Researcher: The binder covers a patch of the urease accessory protein UreE from Alphaproteobacteria, where a short acidic helix leads into a positively charged loop and strand, with exposed hydrophobic side chains nearby. It is a 94-residue minibinder.

The target is: MLRAFAVLKGKGASNDSVTLTYEDRFKRRVVLHTDLGIEFLLDLPTVTDLQHGDLLKLENGALVEVIAAPEDLLEIRGADTRSLVRLTWHIGNRHLACMIEDDRLLVRPDHVIQHMIEHLGGRTSLVQEPFMPEGGAYGRGRTHSHDH

The starting design is: MSREERDRLFFLPLTEAYKEEVLDIVLEQVAERSPDAEGPREIVERLLAGPKTVAEGVDAVAKELLRRGHEGVARYLEDHIDEIAEEAERRARR

Modeller: All structures and binding changes here are computed, not measured. The binder's first helix lies against the target's strands, around Arg29 and Val31. Its fourth meets target Glu23, Asp24 and Lys27, and its fifth runs past target Phe26, Arg28 and Val47. Each step is made on the best design so far and compared with it.

Researcher: How does binding shift with F10M and D79W?

Modeller: It is predicted to shift sharply downward. Binder Phe10 rested on target Arg29, Val30 and Leu41, while binder Asp79 hydrogen-bonded to the backbone of target Val47, which tryptophan may be poorly suited to do. The variant has no reliable pose, and either swap could be responsible.

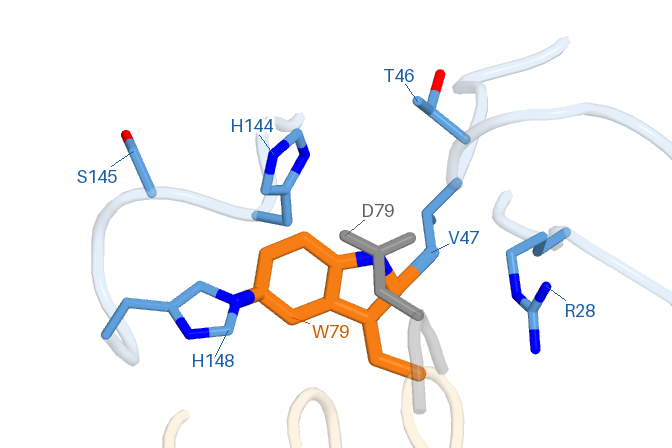
D79W is shown near target Arg28, Thr46 and Val47, with the old side chain gray, the new one orange and target residues blue. Each close-up shows one of several predicted models, with close polar atoms joined by dashes; the text follows the consensus of the predictions, so the two can differ.

Researcher: How would you categorise R6L with R75W?

Modeller: As strongly affinity-reducing in the prediction. Binder Arg6 formed a salt bridge with target Asp43, and binder Arg75 with target Asp49. Neither replacement can pair with an acid, but with no dependable pose, the cause stays uncertain.

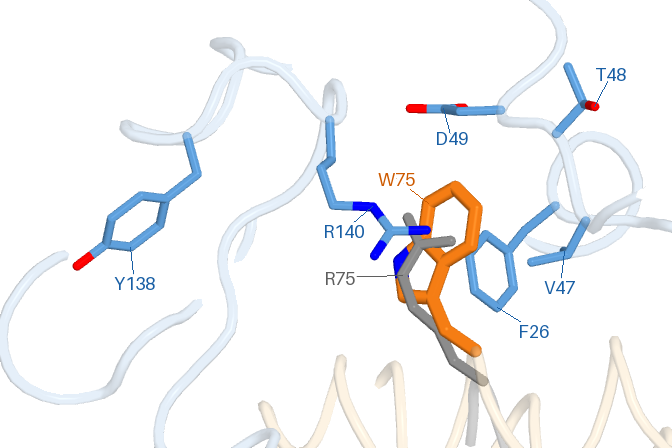
R75W is shown with target Phe26, Val47 and Asp49.

Researcher: Are R3H, K63E and G69A together better, worse or a tie?

Modeller: Far worse, as modelled, with no settled placement. Binder Arg3 paired with target Glu59 and binder Lys63 with target Asp24, while binder Gly69, in a loop, had no lasting contact. Glutamate at 63 could be repelled by the acidic helix, though that swap isn't isolated.

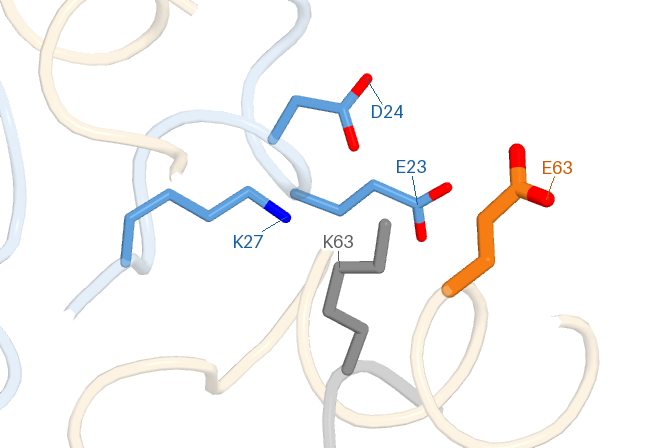
K63E is overlaid on the earlier pose beside target Glu23, Asp24 and Lys27.

Researcher: What do D59S, R75E and I81L do to affinity?

Modeller: They raise predicted affinity, and all three carry forward. Binder Ser59 hydrogen-bonds to target Lys27 in place of a salt bridge, and binder Glu78 now pairs with that lysine. Binder Glu75 still rests on target Phe26 and Val47, without arginine's bonds to Asp49 and the Val47 backbone. Binder residue 81 only grazes the target, before and after. Less positive charge may suit this basic patch, but no single swap can take the credit.

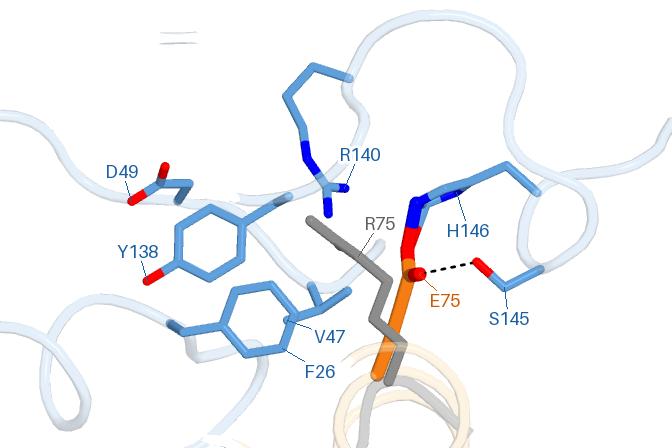
R75E is shown among target Phe26, Val47, Asp49 and Arg140.

Researcher: With F11M, R67Y and E71D, does the binder hold on as well as before?

Modeller: No, it is expected to hold on far less well. Binder Phe11 lay against target Val31, binder Arg67 against target Glu23, and binder Glu71 just brushed target Phe26. Losing a flat ring or a positive charge near an acid might matter, but no trustworthy pose emerges.

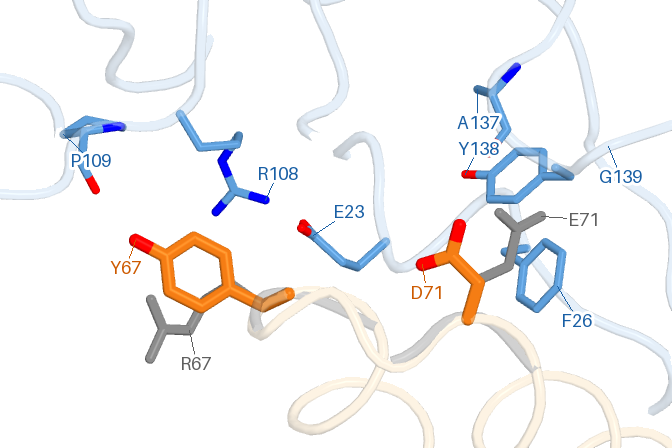
R67Y and E71D are overlaid on the earlier pose near target Glu23, Phe26 and Arg108.

Researcher: Is D79E a gain-of-affinity swap?

Modeller: Yes, predicted affinity improves greatly, and this becomes the best design so far. Binder Glu79 retains aspartate's hydrogen bonds with target Arg28, Thr46 and the Val47 backbone, and now packs against Thr46 as well as Val47. Its extra methylene probably lets it nestle against this loop while keeping the same polar chemistry.

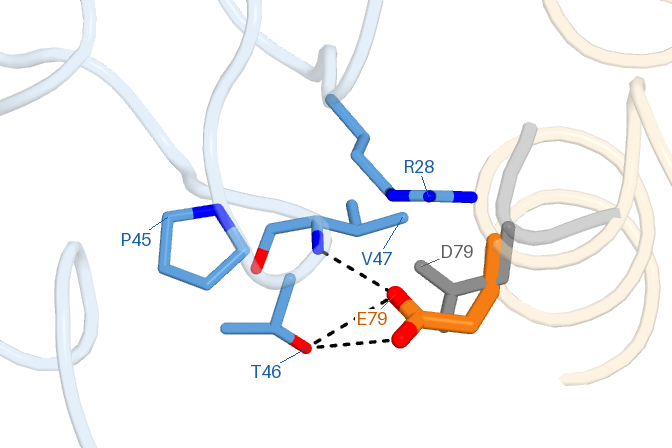
D79E is shown with target Arg28, Pro45, Thr46 and Val47.

Researcher: Which way does binding move with L66S, E79W and D82Y?

Modeller: Steeply downward in the model, with no clear pose. Binder Leu66 sat against target Tyr22, Glu23 and Phe26, a surface serine is likely too small to cover. The other swaps remove the carboxylates of binder Glu79 and of binder Asp82, which paired with target Arg29. Any of these losses could contribute.

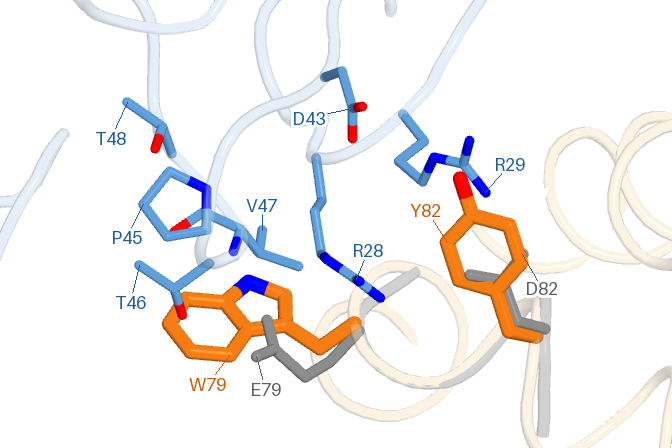
E79W and D82Y are overlaid on the earlier pose near target Arg28, Arg29, Thr46 and Val47.

Researcher: What category do F11Y and E79L fall into?

Modeller: Affinity-reducing, by a large predicted margin. Tyrosine adds a hydroxyl to the binder ring that touched target Val31. Leucine at 79 could pack, but its side chain cannot hydrogen-bond to the target loop. The variant can't be placed with confidence, so both explanations are tentative.

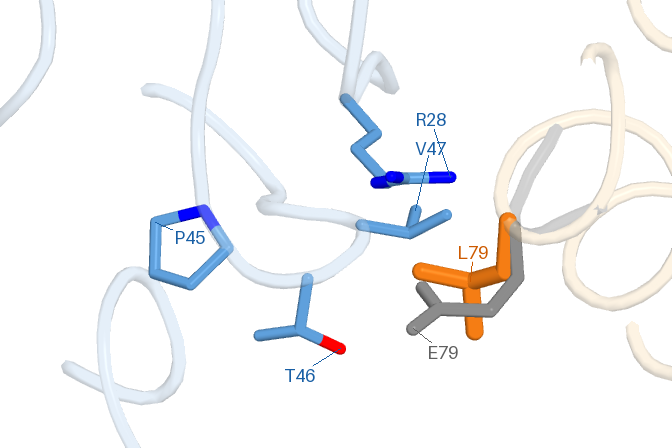
E79L is overlaid on the earlier pose beside target Arg28, Thr46 and Val47.

Researcher: How would you tag E78D?

Modeller: Much worse, by prediction. Binder Asp78 keeps the salt bridge to target Lys27 but no longer packs against it, and binder Arg67 loses its packing on target Arg108. Charge alone seems insufficient here, and glutamate's length probably supplies the fit.

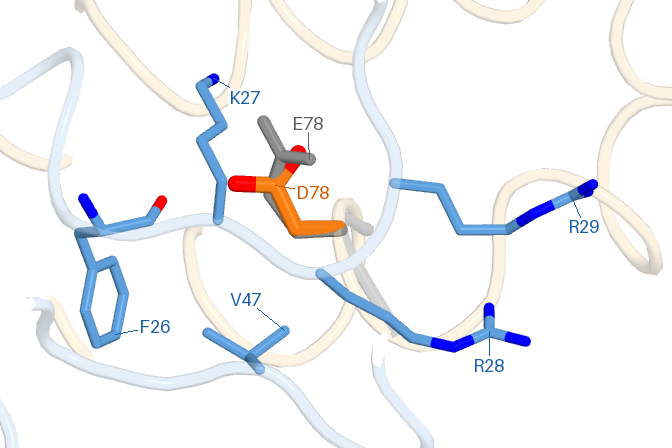
E78D is shown with target Phe26, Lys27 and Arg28.

Researcher: What happens to affinity with R3E and F10R?

Modeller: Computed affinity falls a long way, and no convincing pose remains. Binder Arg3 lay against the target's own Arg3 and paired with target Glu59, a pairing glutamate cannot make. Arginine at 10 would bring positive charge to where the ring met target Arg29, Val30 and Leu41, which is plausibly a poor match.

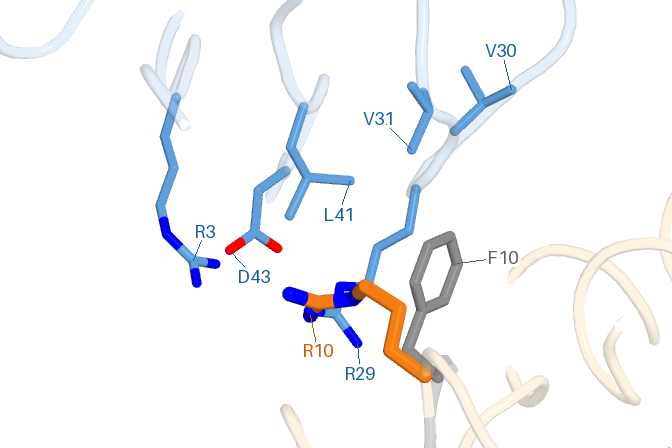
F10R is overlaid on the earlier pose near target Arg29, Val30 and Leu41.

Researcher: Does the binder keep its grip with K63H and R67H?

Modeller: No, its modelled grip is much weaker. Binder His63 hydrogen-bonds to the backbone of target Phe26, but lysine's salt bridge to target Asp24 is gone. Binder His67 hydrogen-bonds to target Glu23 and Arg108, yet stops packing on the latter. Binder Leu66 and Glu75 lose some packing too. Shorter, mostly neutral histidines seem a poor substitute for long positive side chains beside this acidic helix.

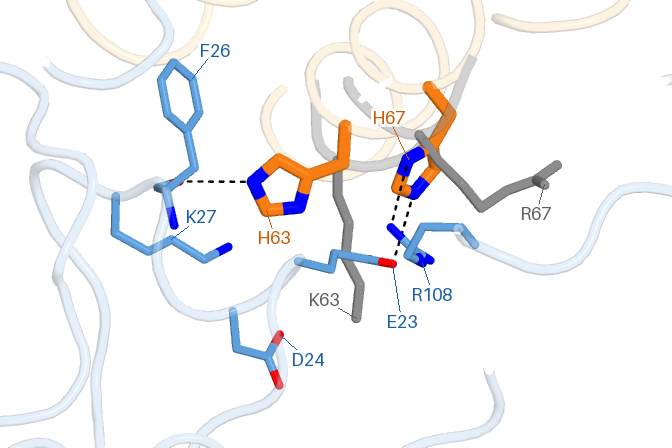
K63H and R67H are shown with target Glu23, Asp24, Phe26 and Arg108.

Researcher: Do S59Q and D82E bring a gain in affinity?

Modeller: Yes, a predicted gain, and both carry forward. Binder Gln59 hydrogen-bonds to the backbone of target Arg29, whereas serine bonded to target Lys27. Binder Glu82 forms salt bridges with target Arg28 and Arg29, where aspartate reached only Arg29. Binder Glu78 also adds a backbone hydrogen bond with target Arg28. Longer reach may help at either position.

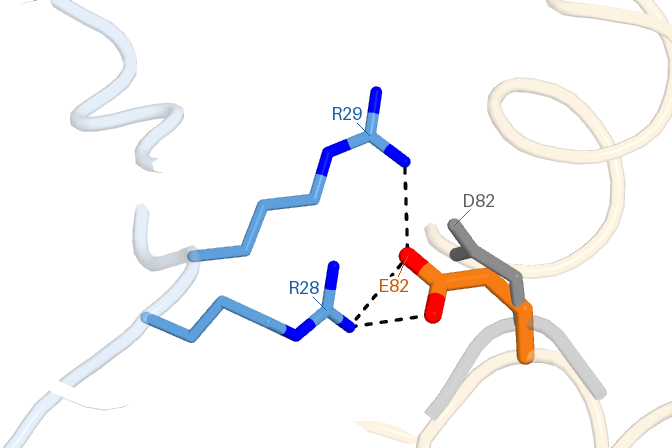
D82E is shown with target Arg28 and Arg29.

Researcher: Does H80I shift binding at all?

Modeller: Yes, far downward in the prediction, leaving no credible pose. Binder His80 had no persistent contact with the target, so the contacts don't explain this.

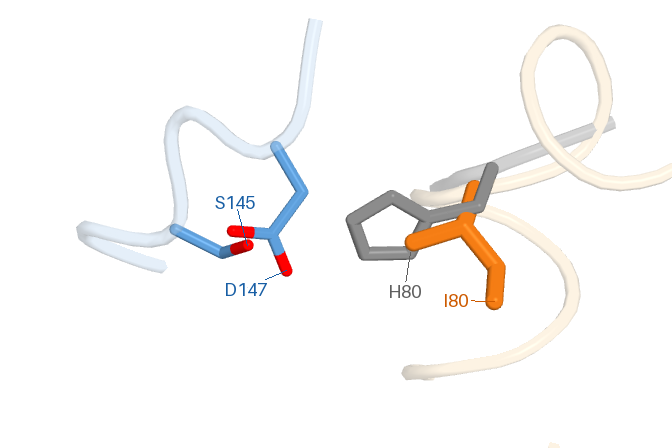
H80I is overlaid on the earlier pose near target Ser145 and Asp147.

Researcher: How do you classify D7S, F10R and H80Q together?

Modeller: As heavily affinity-reducing, according to the model. Serine cannot keep binder Asp7's salt bridges to target Arg3 and Arg29, and arginine replaces the binder ring resting on target Arg29 and Leu41. The helix may thus become too positive for this strand, though the pose is unresolved and the change at 80 could also matter.

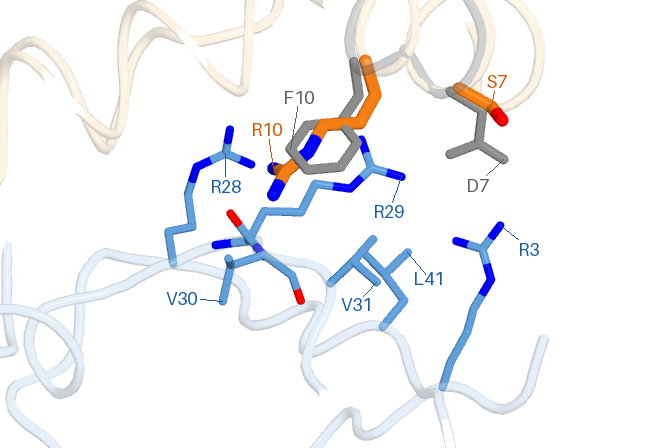
F10R and D7S are overlaid on the earlier pose near target Arg3, Arg29 and Leu41.

Researcher: Is D7S with E79Y better, worse or a tie?

Modeller: Predicted to be far worse, without a reliable pose. Binder Asp7's salt bridges go again, and a bulky ring replaces the glutamate that fitted against target Thr46 and Val47. Every variant with a non-acidic residue at 79 fares badly, although each carries other swaps too.

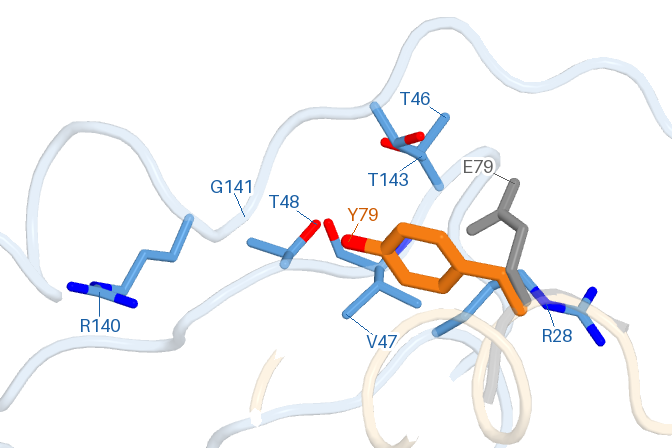
E79Y is overlaid on the earlier pose beside target Arg28, Thr46 and Val47.

Researcher: Which design is best overall?

Modeller: The one carrying D59Q, R75E, D79E, I81L and D82E. It is predicted to bind far better than the start, with a confidently modelled interface.

Its sequence is: MSREERDRLFFLPLTEAYKEEVLDIVLEQVAERSPDAEGPREIVERLLAGPKTVAEGVQAVAKELLRRGHEGVAEYLEEHLEEIAEEAERRARR

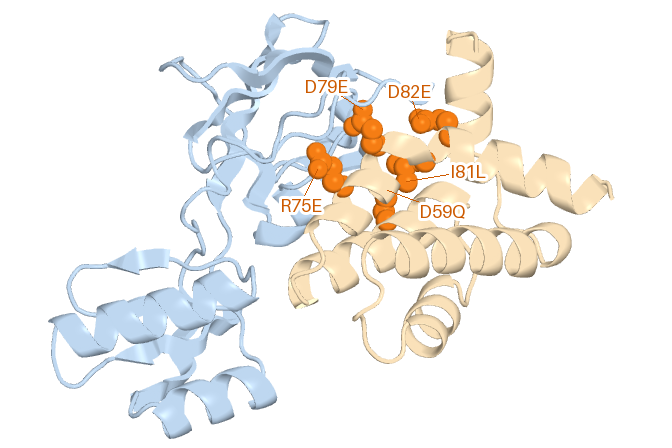
The final complex is shown with the target pale blue, the binder pale orange and side chains that differ from the start as orange spheres.

Researcher: What does this target want from a binder?

Modeller: The predictions favor long acidic side chains along the binder's fifth helix. The clearest cases are Glu79, against target Thr46 and Val47, and Glu78, against target Lys27, since each far outperforms aspartate in a single swap. Binder Glu82 facing target Arg28 and Arg29, Glu75 over target Phe26 and Val47, and Gln59 reaching the target backbone are supported only in combination.

Grouped swaps also suggest keeping binder Lys63 and Arg67 by the acidic helix, Asp7 by the target's arginines, and hydrophobic Phe10, Phe11 and Leu66 on target Leu41, Val31 and Phe26 respectively. The predictions argue against shortening Glu78 or putting isoleucine at 80 and, less directly, against arginine at 10 or hydrophobic and aromatic side chains at 79.